Researcher: The target is a bacterial DUF721 domain-containing protein: MTRKREPLKKPVHIADVLKNALTAYRAEGDTELMKVWSLWKGVVGHGIAENTRASAFKGNLLIVHVSSSAWIHHLHFLKQELISKLNDALGKDLVGDIKFKIGPL

The starting design is an antibody Fv: VH: QVQLVQSGAEVKKPGASVKVSCKASGYTSLPQIIHWVRQAPGQGLEWMGYIAMEIDVTKYHQNFKDRVTMTRDTSISTAYMELSRLRSDDTAVYYCARNGVKIYTGGFMAYWGQGTTVTVSS VL: DIVMSQSPSSLSASVGDRVTITCKSSQSLYDSYFSRNSLAWYQQKPGKSPKLLIYWASSLESGVPDRFSGSGSGTDFTLTISSLQPEDFATYYCQQYYSGITFGQGTKLEIK

Here is the predicted structure of the unmutated complex.
Amino acid sequence: MTRKREPLKKPVHIADVLKNALTAYRAEGDTELMKVWSLWKGVVGHGIAENTRASAFKGNLLIVHVSSSAWIHHLHFLKQELISKLNDALGKDLVGDIKFKIGPL
Amino acid sequence: QVQLVQSGAEVKKPGASVKVSCKASGYTSLPQIIHWVRQAPGQGLEWMGYIAMEIDVTKYHQNFKDRVTMTRDTSISTAYMELSRLRSDDTAVYYCARNGVKIYTGGFMAYWGQGTTVTVSS
Amino acid sequence: DIVMSQSPSSLSASVGDRVTITCKSSQSLYDSYFSRNSLAWYQQKPGKSPKLLIYWASSLESGVPDRFSGSGSGTDFTLTISSLQPEDFATYYCQQYYSGITFGQGTKLEIK
Repeated sequence: MTRKREPLKKPVHIADVLKNALTAYRAEGDTELMKVWSLWKGVVGHGIAENTRASAFKGNLLIVHVSSSAWIHHLHFLKQELISKLNDALGKDLVGDIKFKIGPL
Repeated sequence: QVQLVQSGAEVKKPGASVKVSCKASGYTSLPQIIHWVRQAPGQGLEWMGYIAMEIDVTKYHQNFKDRVTMTRDTSISTAYMELSRLRSDDTAVYYCARNGVKIYTGGFMAYWGQGTTVTVSS
Repeated sequence: DIVMSQSPSSLSASVGDRVTITCKSSQSLYDSYFSRNSLAWYQQKPGKSPKLLIYWASSLESGVPDRFSGSGSGTDFTLTISSLQPEDFATYYCQQYYSGITFGQGTKLEIK
């Protein structure tokens, strides 16, 4: 079983490290999520990146956790442009939709 | 509290370009979407596009996409709109406008600059 | 583009009158994600920048007098001024933000 594990040089939450160490298995979605993680800060910029986390794919739906509902309003307005910018950076139409929800960063 | 201050009036000849600035103050650490809206004399409001200040994402109306460039300099909280290949029917007041600070959705324009008159004449 | 059609194009009314301005969109503005209609109203006086009055079709912006109200859903929207004041002489615009951004053509309100 393989859980996604990103060898980052940056602050990694202890819960993420523990999840990776306990068990891991995954389909193609983990690979695609790792690509999104590597691009996320570059696509959305520092301020937004500190208040968001790409958390999962469900098919072509990207789940993004945000720190507050005010960010949901902002990012929902920009959703189509974000999808375009992210897919351009990915080099393919991987993200079909984004769902923003309050959740752990 | 939120204030948008635009650059001064411009007189241009056909074929030239104009670059209008919009300096924001107040709540500039919150999410900002800066819209550009123009109004020809005696005419209604015409949306040109927006720029999301944090992520440098732009969206242009189809009527302007081949002539407009919207940029920003976050270090001085300033947005720019450049319109090239000017024609006499580009004579208008150009406004910048910003989303609210309590609800961050960028679709409506809670704060407006004073407007910049651009006159294009031969 | 979503086309926004206002009516009437202009009207005259007296101080104290109830005034109604309508706005129709070429498609529904209802956003199921927020359970809100993505429609705003603006007031513009001659020589001045527009001023936001109403957002989400019916939410009154801070500092706007409560004689202003917005109603409607889907494709049909109304701005109402319950008791017209002399300072309400202006042009009024609706604006959709459901998909892209478009303004109505404006309604000029003259006070007799």

How does it sit on the target?

Modeller: Every structure and outcome here is a computed prediction, unchecked by experiment. Numbering is sequential along each chain. The antibody covers a mostly helical surface. Heavy-chain P31, I33, Y50 and A52 share a patch formed by target W71, H74, F77 and L78. Heavy-chain I55 rests against target V44, I48 and L82, while heavy-chain Y50 and K59 make polar contacts with target E81. Light-chain Y33 and F34 meet target H76.

Researcher: Would the heavy-chain T105->W variant bind less well than the start?

Modeller: No, about as well, by prediction. In CDR-H3, threonine only grazes target H73 and F77. Tryptophan packs against both and H76, but light-chain Y33 loses contact with target I72, which may offset the gain.

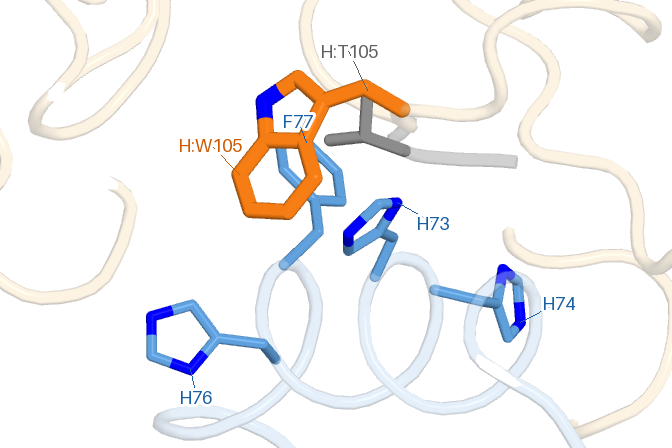
Heavy-chain T105->W is shown with the old side chain gray, the new one orange, and target H73, H74, H76 and F77 blue. In every panel, a dashed line is a polar contact in that particular model; the description keeps to bonds found in a majority of the models.

Researcher: Would heavy-chain G107->V be worth keeping?

Modeller: No, predicted binding declines. This CDR-H3 glycine lightly touches target F77, and with valine no reliable pose emerges. There may be no room for a side chain.

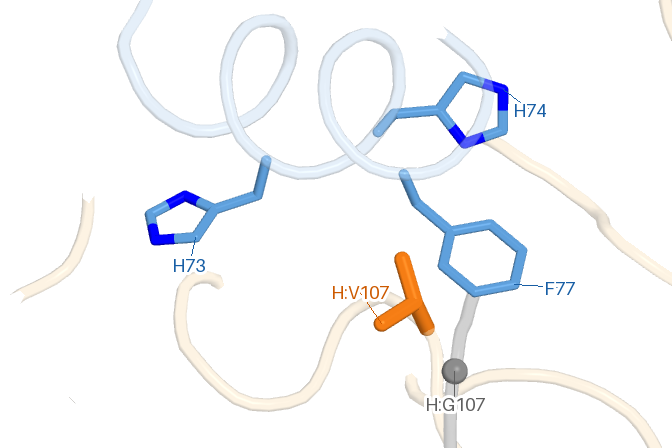
Heavy-chain G107->V is overlaid on the earlier pose, beside target H73, H74 and F77.

Researcher: Is binding lower or higher after heavy-chain T105->L?

Modeller: Neither; it is modelled as essentially the same. Leucine keeps only the faint contact with target H73, and heavy-chain V57 leaves target K85. As with tryptophan, extra hydrophobic bulk seems to add little.

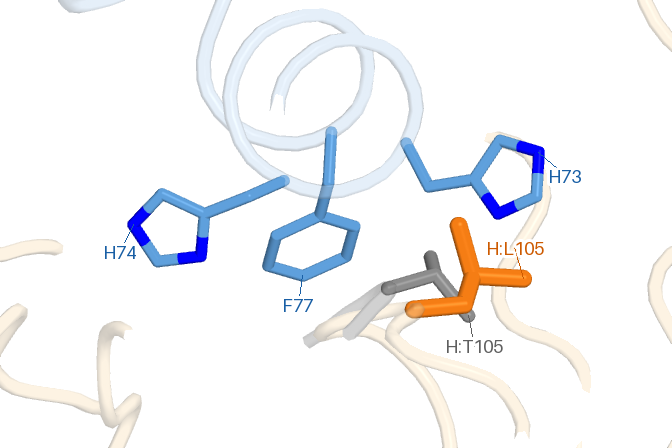
Heavy-chain T105->L appears with target H73, H74 and F77.

Researcher: Would heavy-chain Q32->V weaken binding?

Modeller: No, the prediction is about level. Both side chains merely brush target H74 from CDR-H1, so little is at stake.

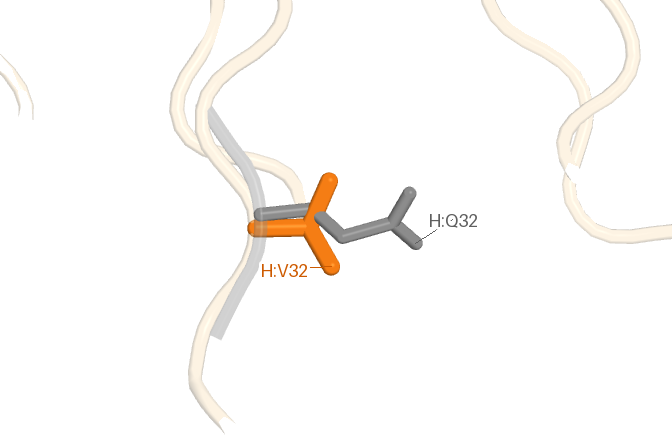
Heavy-chain Q32->V is shown with no target residue close enough to draw.

Researcher: Is heavy-chain G107->I worth adopting?

Modeller: No, computed binding falls. Glycine's light contact with target F77 gives way to an uncertain pose. Like valine, isoleucine branches near the backbone and may crowd the loop.

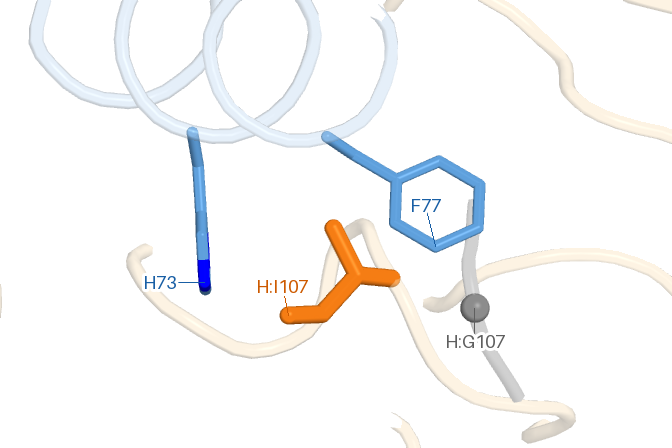
Heavy-chain G107->I appears with target H73 and F77.

Researcher: Does binding fall or rise with heavy-chain Q32->R?

Modeller: Neither, in the prediction. Arginine skims target H74 as glutamine does, and its charge finds no evident partner.

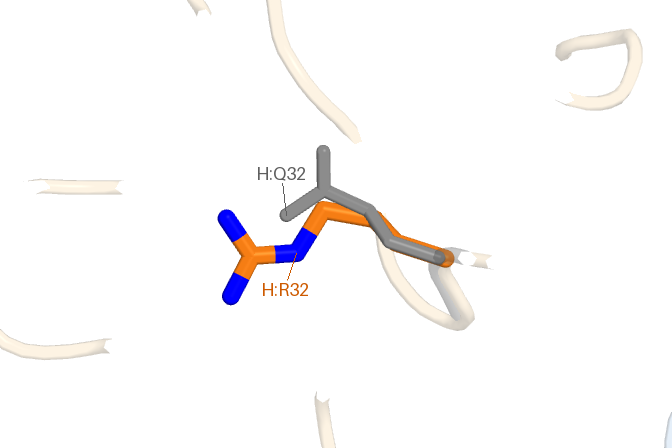
Heavy-chain Q32->R is shown with no target residue in drawing range.

Researcher: Would the heavy-chain Y104->K variant bind less well?

Modeller: No, it is expected to bind about as well. Tyrosine's packing against target A70 is exchanged for a glancing contact with H73, suggesting this CDR-H3 ring is dispensable.

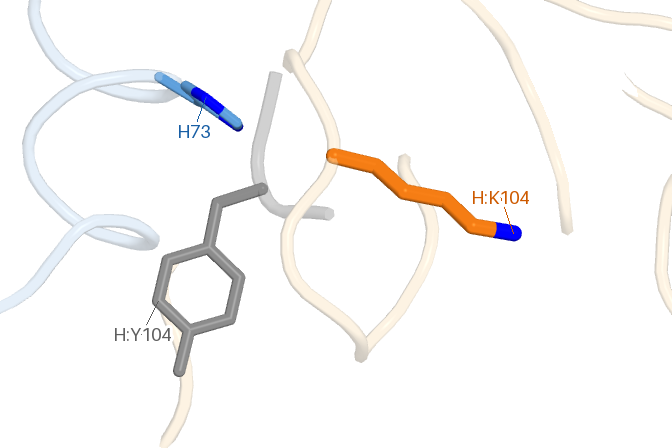
Heavy-chain Y104->K appears near target H73, with the old binder overlaid on the new pose.

Researcher: Would heavy-chain I33->T be worth keeping?

Modeller: Not especially; predicted binding barely changes. Isoleucine in CDR-H1 lies against target H74, F77 and L78, whereas the smaller threonine just reaches the first two. Heavy-chain V57 also loses target K85. The contacts don't explain why this costs so little.

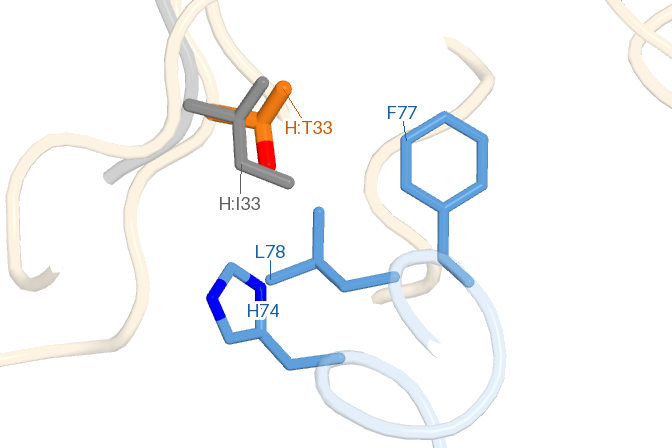
Heavy-chain I33->T appears with target H74, F77 and L78.

Researcher: Is binding lower or higher after heavy-chain A52->M?

Modeller: Lower, as modelled. This CDR-H2 alanine sits against target L78, and the methionine variant cannot be placed reliably. A methyl group probably fits where a longer side chain does not.

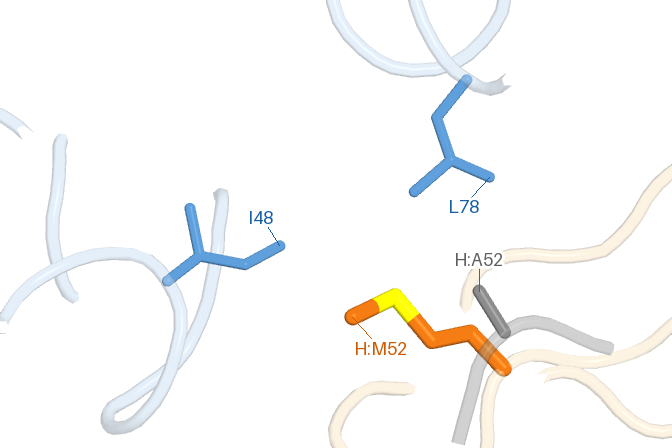
Heavy-chain A52->M appears with target I48 and L78.

Researcher: Would the light-chain Y33->E variant bind less well than the start, still the best design so far?

Modeller: No, it is predicted to bind better. In CDR-L1, tyrosine contacts target I72 and H76 and hydrogen-bonds to the backbone of target F100. Glutamate keeps only H76 of these but forms a salt bridge with target K99, while light-chain F34 takes over target I72. The charge pairing plausibly explains the gain, and the replacement carries forward.

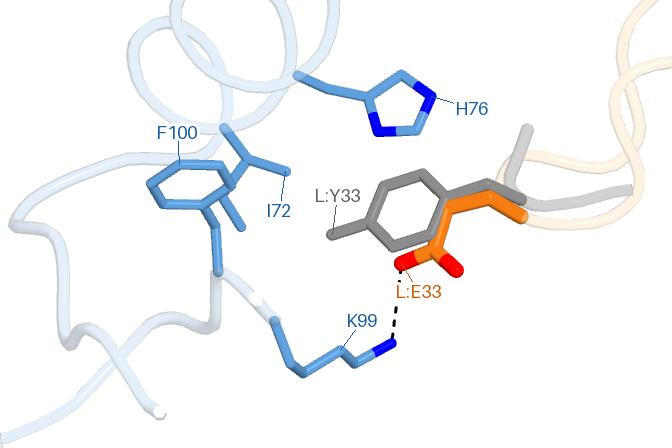
Light-chain Y33->E appears with target I72, H76, K99 and F100.

Researcher: Is heavy-chain G107->R worth adding?

Modeller: No, predicted binding drops sharply. Where glycine grazes target F77, arginine leaves no dependable pose. Hydrophobic and charged replacements both do worse, so the loop probably needs glycine's small size or backbone freedom.

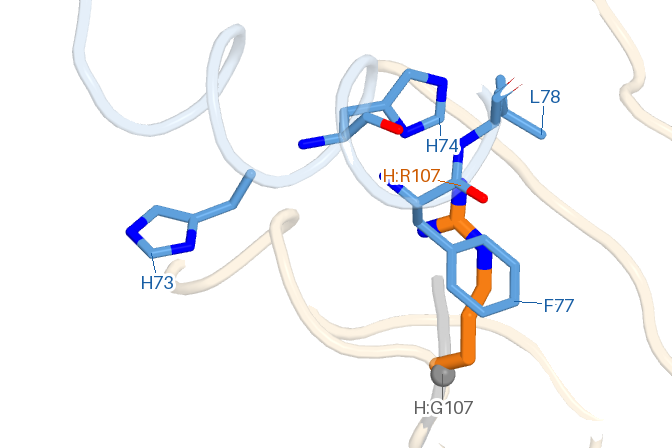
Heavy-chain G107->R is overlaid on the earlier pose, beside target H73, H74, F77 and L78.

Researcher: Does heavy-chain I103->D lower or raise binding?

Modeller: It raises predicted binding. This CDR-H3 isoleucine has no consistent target contact, whereas aspartate rests against target H73 and hydrogen-bonds to it. A short carboxylate seems better suited to this polar spot. It joins light-chain E33 in the best design so far.

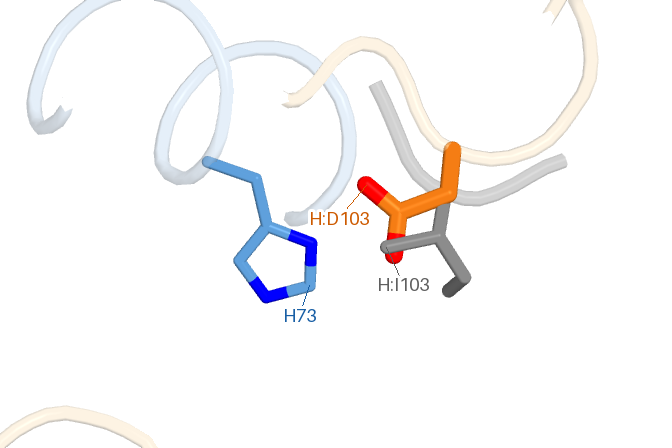
Heavy-chain I103->D appears with target H73.

Researcher: Would the heavy-chain K59->N variant bind less well than that design?

Modeller: No, about as well, as computed. Lysine's salt bridge from CDR-H2 to target E81 becomes a neutral hydrogen bond, so the charge appears unnecessary. Lysine stays.

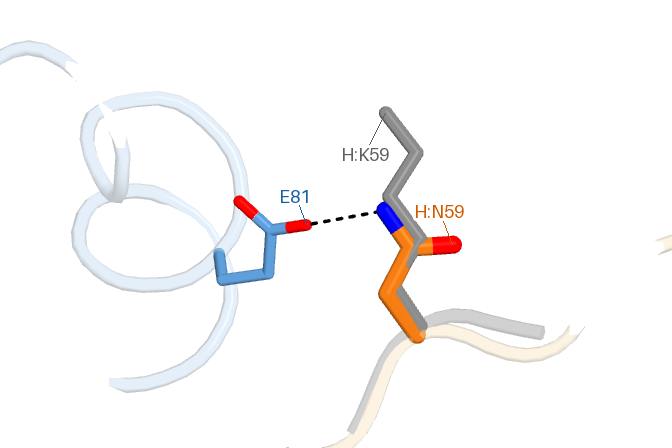
Heavy-chain K59->N appears with target E81.

Researcher: Would heavy-chain V57->S be worth keeping?

Modeller: Yes, modelled binding improves, and it is kept. Valine in CDR-H2 touches target E81 and K85, serine only E81. Nearby, heavy-chain I55 gains target L82 and K85 while leaving V43, and heavy-chain K59 loses its salt bridge. The smaller, polar residue may let the loop settle better against the helix.

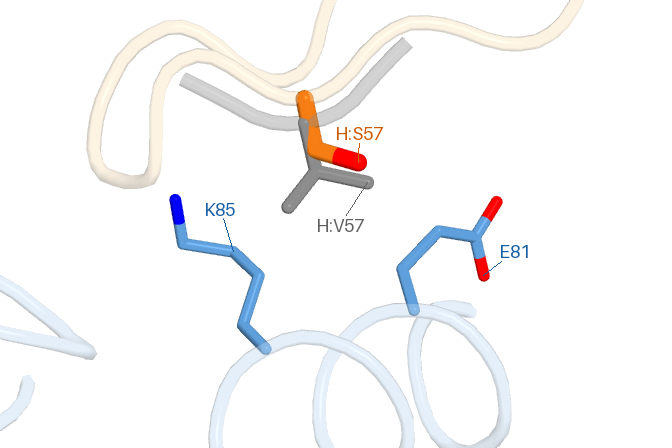
Heavy-chain V57->S appears with target E81 and K85.

Researcher: Is binding lower or higher after heavy-chain E54->R?

Modeller: Far lower, by prediction. This CDR-H2 glutamate leans on target I48, and with arginine the pose becomes uncertain. Greater length or reversed charge could be responsible; that contact alone cannot tell us.

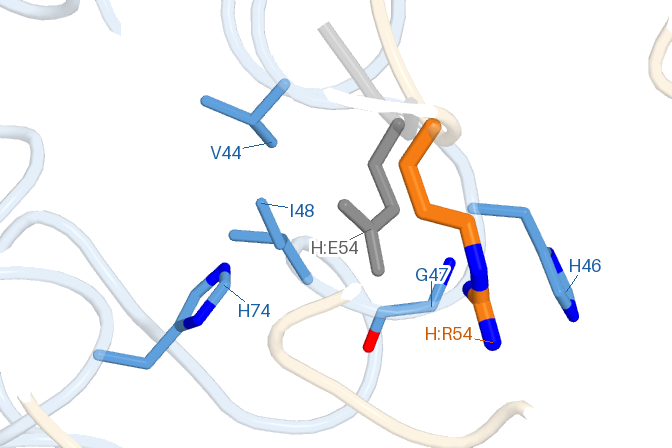
Heavy-chain E54->R is overlaid on the earlier pose, beside target V44, H46, G47, I48 and H74.

Researcher: Would the light-chain Y97->T variant bind less well than the best design so far?

Modeller: No, it is expected to bind better, and it carries forward. Either CDR-L3 residue only brushes target F77. Elsewhere, heavy-chain L30 gains packing against target A70, W71 and H74. Heavy-chain I33 loses target H74, heavy-chain Y104 loses target A70, and heavy-chain D103 loses its hydrogen bond to target H73. The benefit looks indirect: removing the ring may let the heavy-chain loops shift.

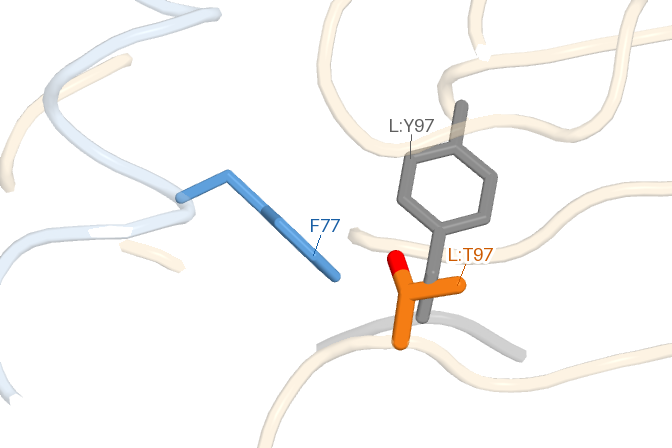
Light-chain Y97->T appears with target F77.

Researcher: Is heavy-chain Y50->V worth adopting?

Modeller: No, computed binding declines steeply. This CDR-H2 tyrosine spans target F77, L78 and E81 and hydrogen-bonds to E81. Valine yields no trustworthy pose, probably because it lacks both the ring's reach and the hydroxyl.

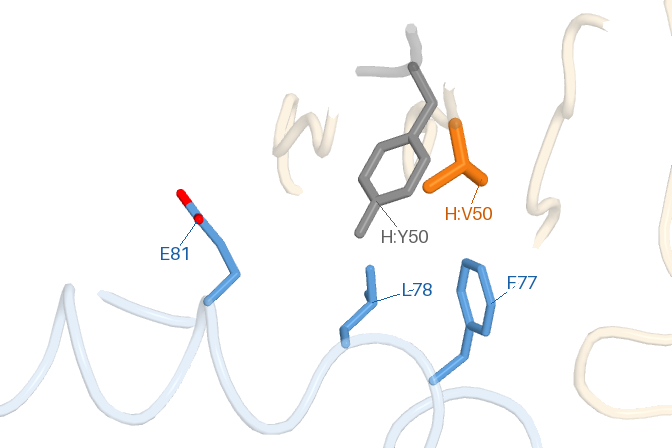
Heavy-chain Y50->V appears with target F77, L78 and E81.

Researcher: Which design ranks best overall?

Modeller: The one combining light-chain Y33->E and Y97->T with heavy-chain I103->D and V57->S. It is predicted to bind far better than the start, with a confidently modelled interface: VH: QVQLVQSGAEVKKPGASVKVSCKASGYTSLPQIIHWVRQAPGQGLEWMGYIAMEIDSTKYHQNFKDRVTMTRDTSISTAYMELSRLRSDDTAVYYCARNGVKDYTGGFMAYWGQGTTVTVSS VL: DIVMSQSPSSLSASVGDRVTITCKSSQSLYDSEFSRNSLAWYQQKPGKSPKLLIYWASSLESGVPDRFSGSGSGTDFTLTISSLQPEDFATYYCQQTYSGITFGQGTKLEIK

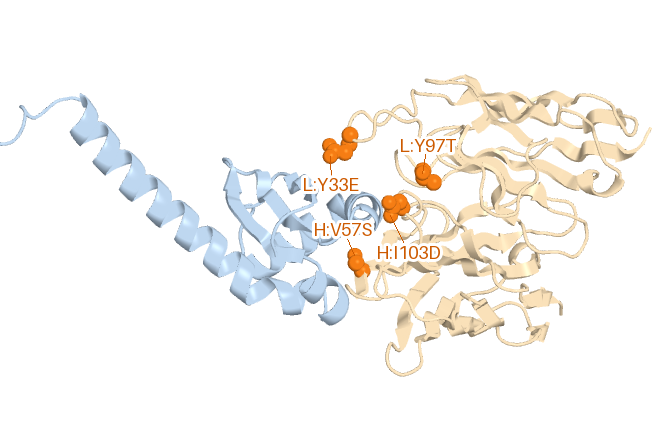
The final complex shows the target pale blue, the binder pale orange and the replaced side chains as orange spheres.

Researcher: What does this target want from a binder?

Modeller: The predictions favor hydrophobic cover along its helices. Heavy-chain L30 and P31 cover target W71 and H74, heavy-chain I33 and Y50 cover target F77 and L78, and heavy-chain I55 meets target V44 and L82. The aromatic light-chain F34 lies against target I72, H73 and H76.

Around that core, they favor matched polar partners: the hydroxyl of heavy-chain Y50 for target E81, an acid at light-chain 33 for target K99, and aspartate at heavy-chain 103, which ends up hydrogen-bonded to target S69 and the A70 backbone. The CDR-H3 backbone supplies hydrogen bonds to target H73 and H74. Small polar residues are preferred at heavy-chain 57 and light-chain 97.

The replacements tried at heavy-chain 32, 33, 59, 104 and 105 make little predicted difference. The predictions argue against enlarging heavy-chain G107 or A52, putting arginine at heavy-chain 54, or trading heavy-chain Y50 for a small aliphatic residue.